Mutating a minibinder against a Chryseobacterium GLPGLI family protein

The target was a GLPGLI family protein from Chryseobacterium.

Target sequence: MKKITLLLLILCFNALFSQKEEMFKETYFPVKYVLKSSKDTIKTKILNIGFYSNEEFSPATYIKQMTVLDPSGNKVKVPENNILYLEIVDLKKVKRKFVDAKSIISKDLGLVQIIYSGKKTDWYRKSSYSGSIYTYKTDDVDYLKFHKDKSMMEIHFDIPGAKYQIKEKFYNYPDLALLIDNMVEDTDLLKVLKLYDKK

Starting binder sequence: MELTPEQERIIEKVQTAASDLREQIQQVRQVYKQEPLYREYFDVSEEQAERDLKEALEEIAPMLEELIALLEEADELF

Predicted structure:
């Protein structure tokens, strides 16, 4: 009986492993970007480099270089370091905006994603990857900029103490400190920052 | 029948381990089916990609061993 239960669990997990796309299809997203060498906005399509699904956005799409279509429909590679501004809209209509880090936070990091721009704070995310083409994993480093004193906090959400580090900036607001203590996902920080804007 | 806290905890561990294993296998399969495209996108030689594949497959075995161990623990709790 218990062995039959274990077998059923294994079969359920094997069914998860049998889910696969029957054929490869390159997926393109609407993109607009501005090069550092020009003030013109270019609107075209960007090839999404998805490791798990070609339909879900992956940071591999733009890290180090991106592949876009020229007016003739040919693939063109654009180095990340040449890009001043990048905006990608995925198939779920999620818009992601990226800006040259040197221009916005004085760090030579390439593109950072703009996660939040508020009255009192800005939140930027630098995505990078490590490993091989077969083991690619994205690593994120977050930057929280405070407008009043122009300070910037570097956050590593995967390291113990990230909540405590953030909470120290908001010690004067017990309600925000409680929200930080109860954060489960990084997106819970958006709620804290939006409420802070109202203080 | 309600699950005990220990039963709930082991189910969560099993789900996490299975999800991690699925993601690794899916990624290896996705890239392998289209390796020439991925080599071009990441500027990786054919020889380097062969080494990368071997290393990725070698990482799967300990992930599977962990999942099996968790399933054996779960069997003892149910």
């Amino acid at each position: 009986m218990k062995k039959i239960t274990l077998l059923l669990l294994i079969l359920c997990f094997n069914a998860l492993f049998s889910q696969k796309e029957e054929m490869f299809k390159e997926t393109y997203f609407p993109v607009k970007y501005v090069l550092k060498s020009s003030k013109d906005t270019i609107k075209t399509k960007i090839l999404n480099i998805g490791f798990y699904s070609n339909e879900e956005f992956s940071p591999a799409t733009y890290i180090k270089q991106m592949t876009v279509l020229d007016p003739s429909g040919n693939k063109v590679k654009v180095p990340e370091n040449n890009i001043l501004y990048l905006e990608i809209v995925d198939l779920k209509k999620v818009k992601r905006k990226f800006v040259d880090a040197k221009s916005i936070i004085s760090k030579d990091l390439g593109l950072v994603q703009i996660i939040y721009s508020g009255k009192k704070t800005d939140w930027y995310r630098k995505s990078s990857y490590s490993g091989s083409i077969y083991t690619y994993k994205t690593d994120d480093v977050d930057y929280l900029k405070f407008h009043k004193d122009k300070s910037m906090m570097e956050i590593h959400f995967d390291i113990p103490g990230a909540k405590y580090q953030i909470k120290e900036k908001f010690y004067n607001y017990p309600d925000l400190a409680l929200l930080i203590d109860n954060m489960v996902e990084d997106t819970d920080l958006l709620k804290v920052l939006k409420l802070y804007d109202k203080k | 029948m309600e699950l005990t806290p220990e039963q709930e905890r082991i189910i969560e561990k099993v789900q996490t381990a299975a999800s991690d294993l699925r993601e690794q296998i899916q990624q290896v399969r996705q890239v392998y089916k289209q390796e020439p495209l991925y080599r071009e996108y990441f500027d990786v030689s054919e020889e380097q990609a062969e080494r990368d594949l071997k290393e990725a497959l070698e990482e799967i075995a300990p992930m599977l061993e962990e999942l099996i161990a968790l399933l054996e623990e779960a069997d003892e709790l149910f």

All structures and outcomes described here were computed predictions, and none was checked by experiment.

In round 1, once R22P was in the sequence, predicted affinity was about unchanged. Arg22, in the binder's first helix, had rested against the target's Leu16 and Phe17 and hydrogen-bonded to Gln19 and the Leu16 backbone. Proline kept none of this, so those contacts were probably dispensable, or offset by new ones from binder residues Glu40, Phe42 and Val44. The starting design remained the parent sequence.

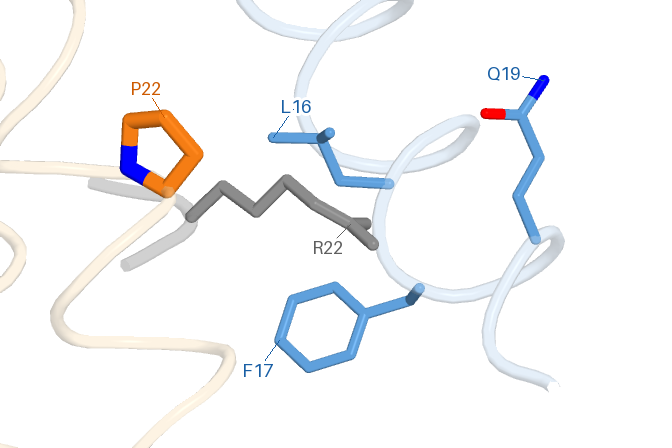
R22P is shown with the old side chain in gray, the new one in orange, and target residues Leu16, Phe17 and Gln19 in blue. In every panel, a dashed line is a polar contact in that particular model; the text counts only contacts that most of the models share.

With V31F/Y32M engineered into the first helix in round 2, the binder was predicted to be a looser partner. Its Val31 had sat among the target's Phe51, Ile133 and Tyr134, while its Tyr32 only grazed that same tyrosine. The variant could not be placed reliably on the target. A phenyl ring may have crowded the space valine filled, but the mutations were not separated, and both were dropped.

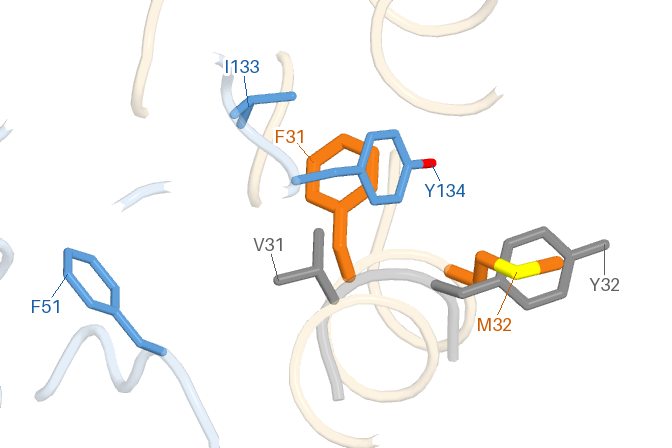
V31F/Y32M is shown with target residues Phe51, Ile133 and Tyr134.

The round 3 binder, carrying R29E/Y41H in the first helix, outperformed the parent sequence in predicted binding. Binder position 29 only brushed the target's Phe17, before and after. His41 kept the old tyrosine's contacts with target Ile49 and Gln65 and added a hydrogen bond to the backbone of target Ala60. The binder also shifted, bringing its Tyr32 onto target Phe17 and Lys20 while giving up some packing on Phe51 and Tyr52. Neither mutation could be credited alone, and both were carried forward.

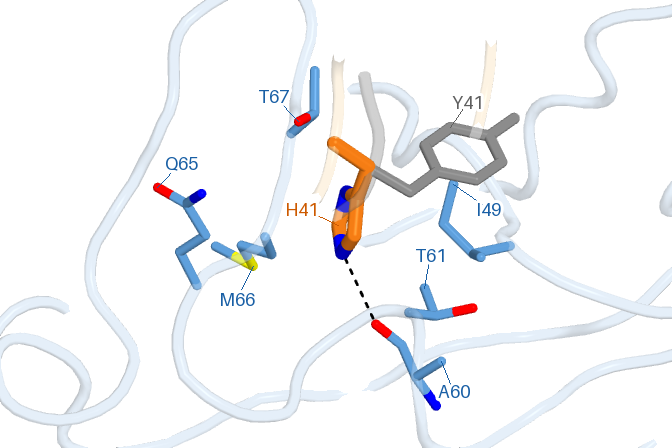
Y41H is shown with target residues Ile49, Ala60, Gln65 and Thr67, with the old binder laid onto the new pose.

When F42I/D52T was introduced in round 4, modelled binding weakened sharply. The binder's Phe42, late in the first helix, had lain against target Tyr129 and Ile133, and its Asp52, in the second helix, against target Ser132. No dependable bound structure emerged. Isoleucine may have lacked the ring's reach, and both new side chains branch close to the backbone, which helices tend to disfavor. The pair was discarded.

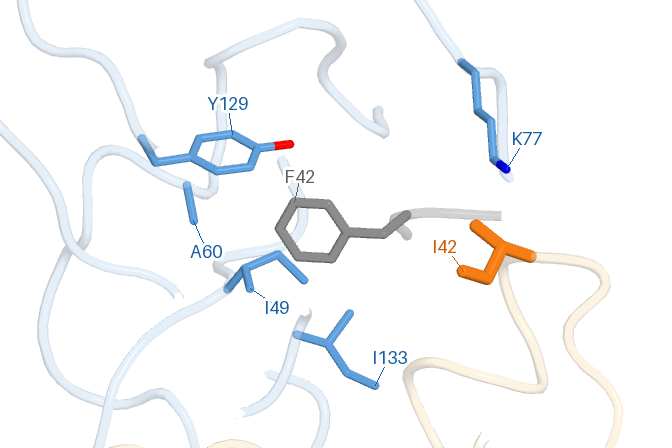
F42I is shown on the earlier design's pose, with target residues Ile49, Tyr129 and Ile133.

In round 5, V28L/Y32F/E35I/F42I was a large predicted loss for binding. In the parent's first helix, Val28 and Glu35 had met target Tyr134, with Glu35 hydrogen-bonding to it and forming a salt bridge with target Lys20. Binder Tyr32 had hydrogen-bonded to the backbone of target Phe17. The mutations removed polar groups here and again took away the ring at binder position 42, but the variant's placement was too uncertain to show which loss mattered. None was kept.

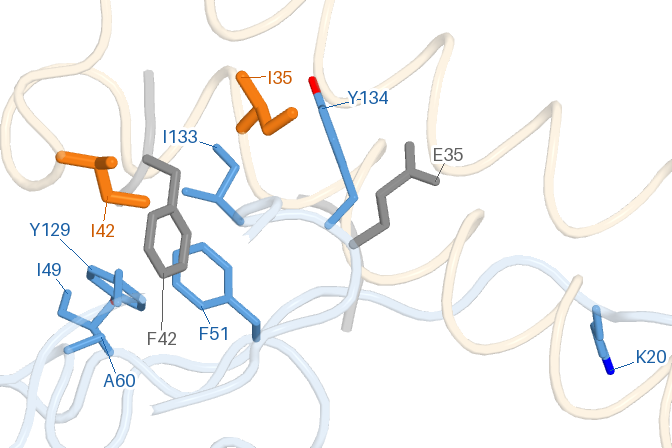
E35I/F42I is shown with target residues Lys20, Tyr129, Ile133 and Tyr134.

Once Y38F was in place in round 6, predicted affinity was higher. Tyr38, in the binder's first helix, had touched target Ile49 and Ile133 and hydrogen-bonded to the Gly50 backbone. Phenylalanine gave up that bond, kept both isoleucines and also reached target Phe51, suggesting that this greasy patch suited a ring without a hydroxyl. Nearby, binder Gln27 regained target Phe51, and binder Gln30 picked up target Tyr52 and Asn54. Y38F joined the parent sequence.

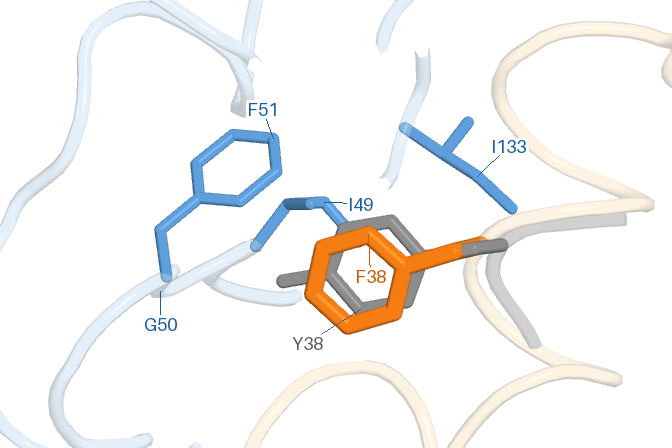
Y38F is shown with target residues Ile49, Gly50, Phe51 and Ile133, with the old binder overlaid on the new pose.

Building in Q26F/Q30H/E35F/D75Y in round 7 made the binder a looser partner in the prediction. Its Phe26 settled against target Tyr52, and its His30 kept the glutamine's hydrogen bonds to target Gly50 and Asn54. Its Phe35, however, traded the glutamate's hydrogen bond and packing with target Tyr134 for contact with Ile133, while Tyr75, in the second helix, found no lasting partner. The lost hydrogen bond was a plausible cause, though not an isolated one. The parent sequence stood.

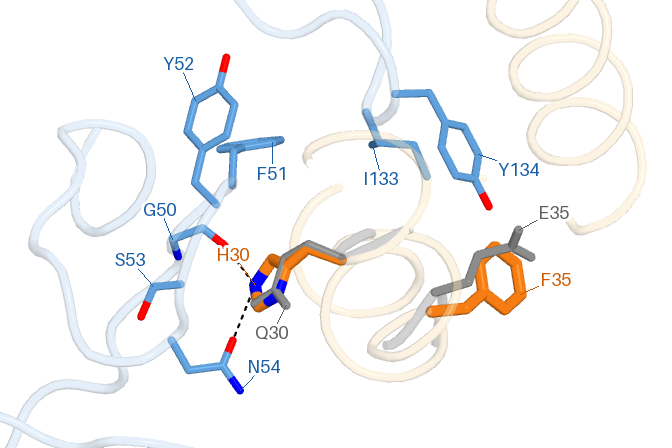
Q30H/E35F is shown in an overlay with target residues Gly50, Tyr52, Asn54, Ile133 and Tyr134.

Carrying I25V/L71I, the round 8 binder roughly matched the parent sequence in computed binding. In its first helix, Ile25 had skimmed target Leu16, whereas valine lay against target Phe13. In its second, isoleucine lost Leu71's contact with target Leu8. These small hydrophobic changes may have cancelled or simply mattered little, and they were not retained.

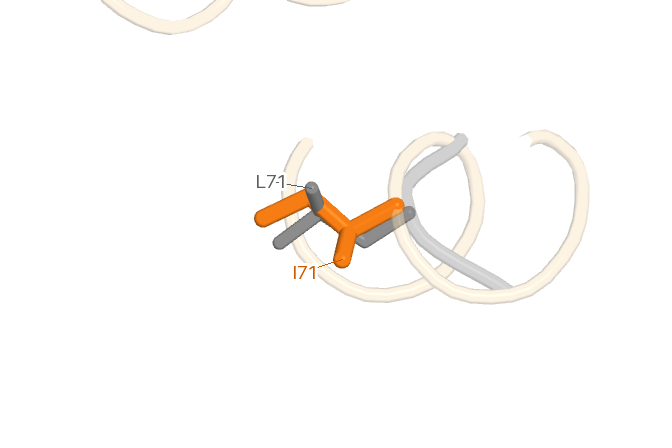
L71I is shown in an overlay, with no target residue near enough to draw.

When V31Y was introduced in round 9, predicted binding fell steeply. The tyrosine kept valine's target neighbors Phe51, Ile133 and Tyr134, and added Thr135 and a hydrogen bond to the Tyr136 backbone. But binder Gln27 came off target Phe51 and Thr135, and binder Gln30 lost its bond to target Gly50. The large ring seemed to win its own contacts by displacing the surrounding helix, in keeping with round 2. Val31 stayed.

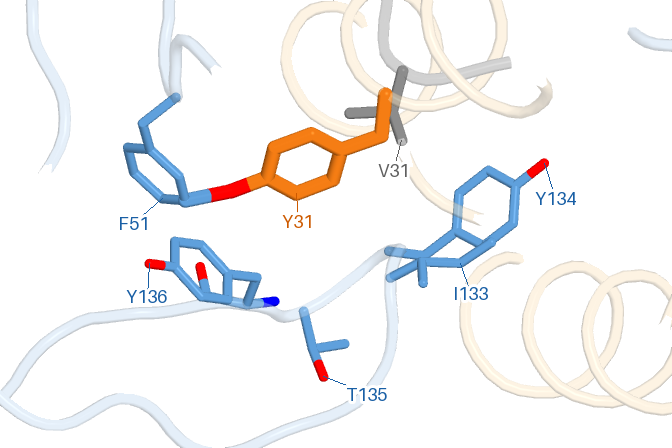
V31Y is shown in an overlay with target residues Phe51, Ile133, Tyr134, Thr135 and Tyr136.

E23D, in round 10, was essentially neutral for predicted binding. This first-helix position lay at the fringe of target Tyr52 with either acid, so shortening the side chain probably had little to disturb. The parent sequence was left as it was.

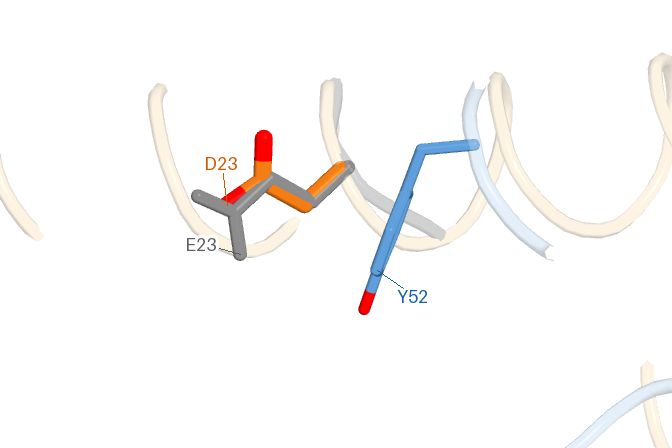
E23D is shown in an overlay with target residue Tyr52.

Once Q27P/Q30W/H41Y/E59N was in the sequence in round 11, expected affinity was far lower. Binder Gln27 had spanned target Phe51, Tyr52, Tyr134 and Thr135 and hydrogen-bonded to the Tyr136 backbone, whereas proline reached only Tyr52. Binder Trp30 packed broadly but lost the hydrogen bond to target Asn54, and binder Tyr41 kept target Ile49 and Ala60 but lost Gln65. Position 59, in the second helix, had hardly been involved. A proline within the helix was a natural suspect, though not tested alone here, and all four mutations were rejected.

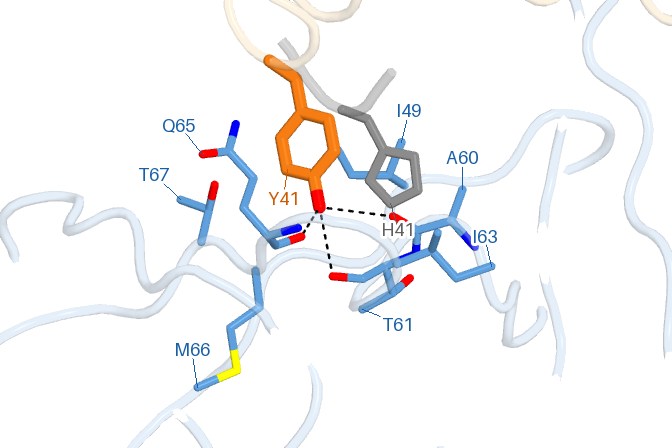
H41Y is shown in an overlay with target residues Ile49, Ala60, Gln65 and Thr67.

With Q30R/L37V/F38V/D75Q engineered in for round 12, the binder was modelled as a much looser partner. Its Val37 touched target Glu26 where leucine had covered Leu47 and Ile49, and its Val38 held only target Ile133, losing Ile49 and Phe51. Its Arg30 hydrogen-bonded to the target's Phe51 backbone instead of Gly50 and Asn54, and its Gln75 made no stable contact. The bond from binder Glu35 to target Tyr134 also disappeared. The valines may have been too short for the hydrophobic patch, although the blame could not be divided. The set was dropped.

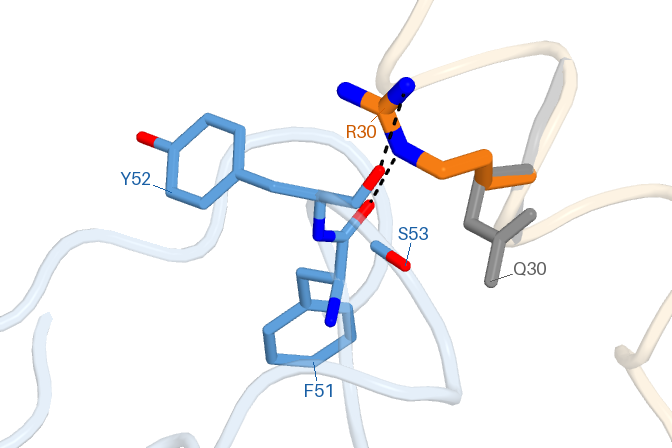
Q30R is shown in an overlay with target residues Phe51, Tyr52 and Ser53.

The binder carrying L71A in round 13 was about level with the parent sequence in predicted binding. Alanine lost the leucine's contact with target Leu8, as isoleucine had in round 8, which suggested that this second-helix contact contributed little. Leu71 was left in place.

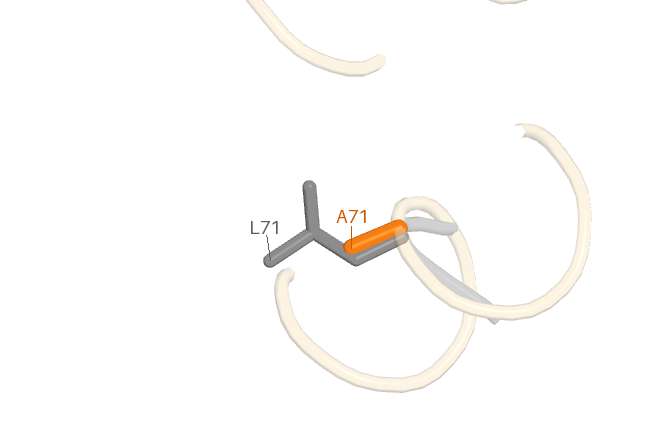
L71A is shown in an overlay, with no target residue within drawing range.

When F38L was introduced in round 14, computed binding weakened. Leucine still touched target Phe51 and Ile133 but no longer Ile49. Binder Gln27 and Gln30 also lost contacts, and new polar interactions elsewhere evidently did not compensate. Hydrophobicity alone seemed insufficient at binder position 38, where the breadth of a ring probably mattered. Phe38 was kept.

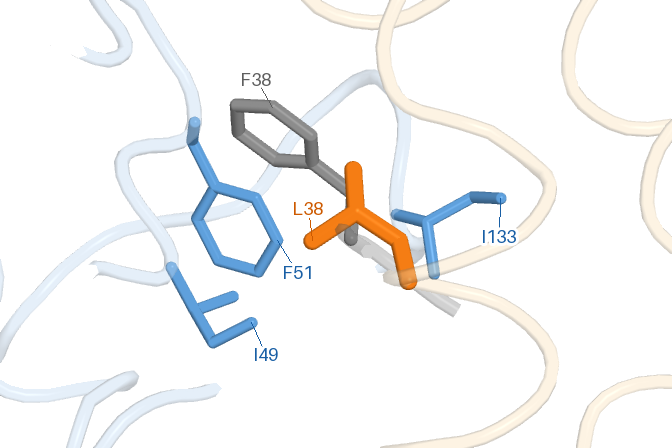
F38L is shown in an overlay with target residues Ile49, Phe51 and Ile133.

In round 15, E23D/Q26I/Q30V/Q34N, all in the first helix, was a predicted gain for binding. Binder Ile26 lay against target Tyr52, which glutamine had only grazed. Binder Val30 gave up target Tyr52 and the hydrogen bonds to Gly50 and Asn54, and sat against Phe24 and Phe51. Binder Asn34 kept target Phe24 but not the bond to Asn54, and binder Leu37 and Phe38 now reached that phenylalanine too. Nonpolar packing may have suited these aromatic rings better than flexible glutamines did. Binder Asp23 stayed peripheral and had been neutral alone, so the gain probably lay among the other three. All four entered the parent sequence.

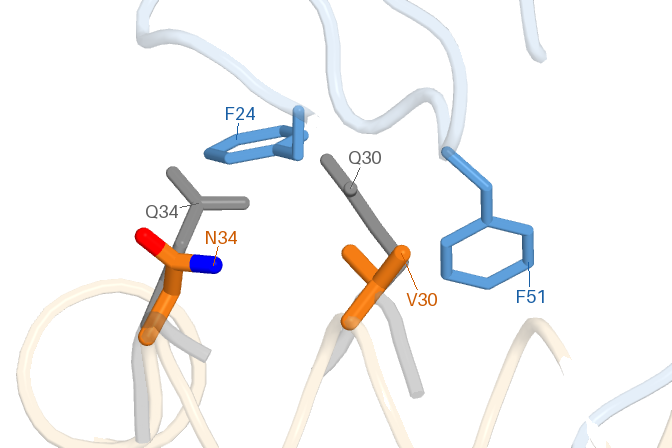
Q30V/Q34N is shown in an overlay with target residues Phe24 and Phe51.

Once D75W was in place in round 16, predicted affinity was about the same. Asp75, late in the binder's second helix, had touched target Met1 and hydrogen-bonded to the Lys2 backbone. Tryptophan lay against target Lys3 and Leu6 instead, while binder Phe78 lost target Ile4 and binder Arg22 lost its bond to target Leu16. Tolerance of so different a side chain suggested an undemanding site, and the mutation was not adopted.

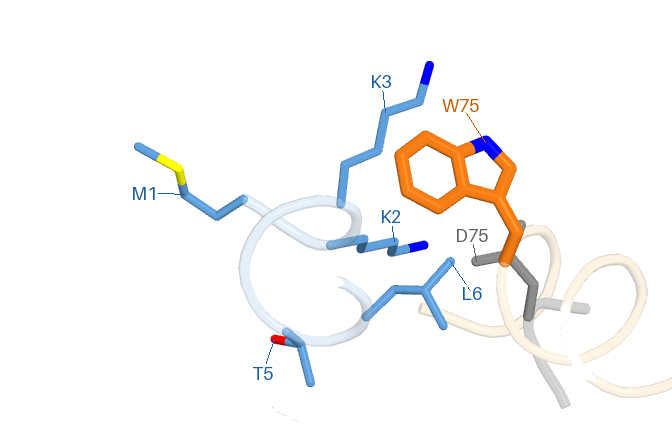
D75W is shown with target residues Met1, Lys2, Lys3, Thr5 and Leu6.

The best design was therefore the one from round 15, carrying E23D/Q26I/R29E/Q30V/Q34N/Y38F/Y41H. It was predicted to bind far better than the starting design, and its interface was modelled with confidence.

Final binder sequence: MELTPEQERIIEKVQTAASDLRDQIIQVEVVYKNEPLFREHFDVSEEQAERDLKEALEEIAPMLEELIALLEEADELF

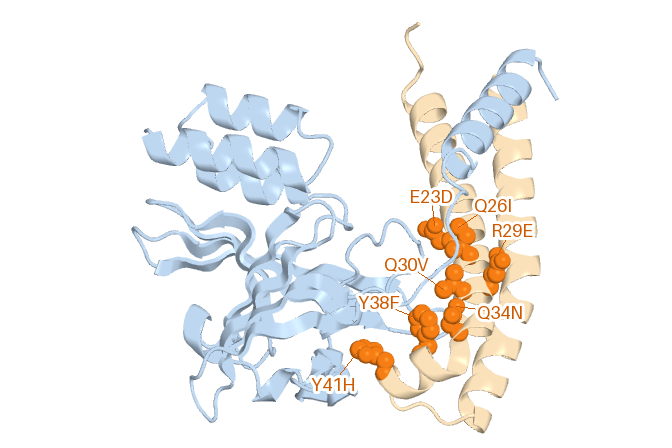
The whole final complex is shown with the target in pale blue, the binder in pale orange, and the side chains that differ from the start as orange spheres.

Overall, the predictions favored a binder whose first helix laid well-fitted nonpolar side chains across the target's Phe24, Ile49, Phe51, Ile133 and Tyr134. The clearest evidence came from single mutations: at binder position 38 phenylalanine beat both tyrosine and leucine, and at position 31 compact valine far outdid tyrosine. Grouped mutations gave less certain support for the binder's Ile26, Val30 and Asn34 beside the target's aromatic rings, for its Leu37 and Phe42 on the hydrophobic patch, and for its His41, which arrived together with Glu29. The polar residues that seemed worth preserving were binder Gln27, against the target loop around Tyr134, and binder Glu35, hydrogen-bonded to that tyrosine.

The predictions disfavored a bulky ring at binder position 31 and a smaller side chain at 38, along with combinations that shrank 37 or 42, made 35 hydrophobic or put proline at 27. Changes at binder positions 22, 23, 71 and 75 made little difference on their own, so the modelled gains were more likely to be found in the fit of positions 26 to 42 than in contacts with the target's N-terminal helix.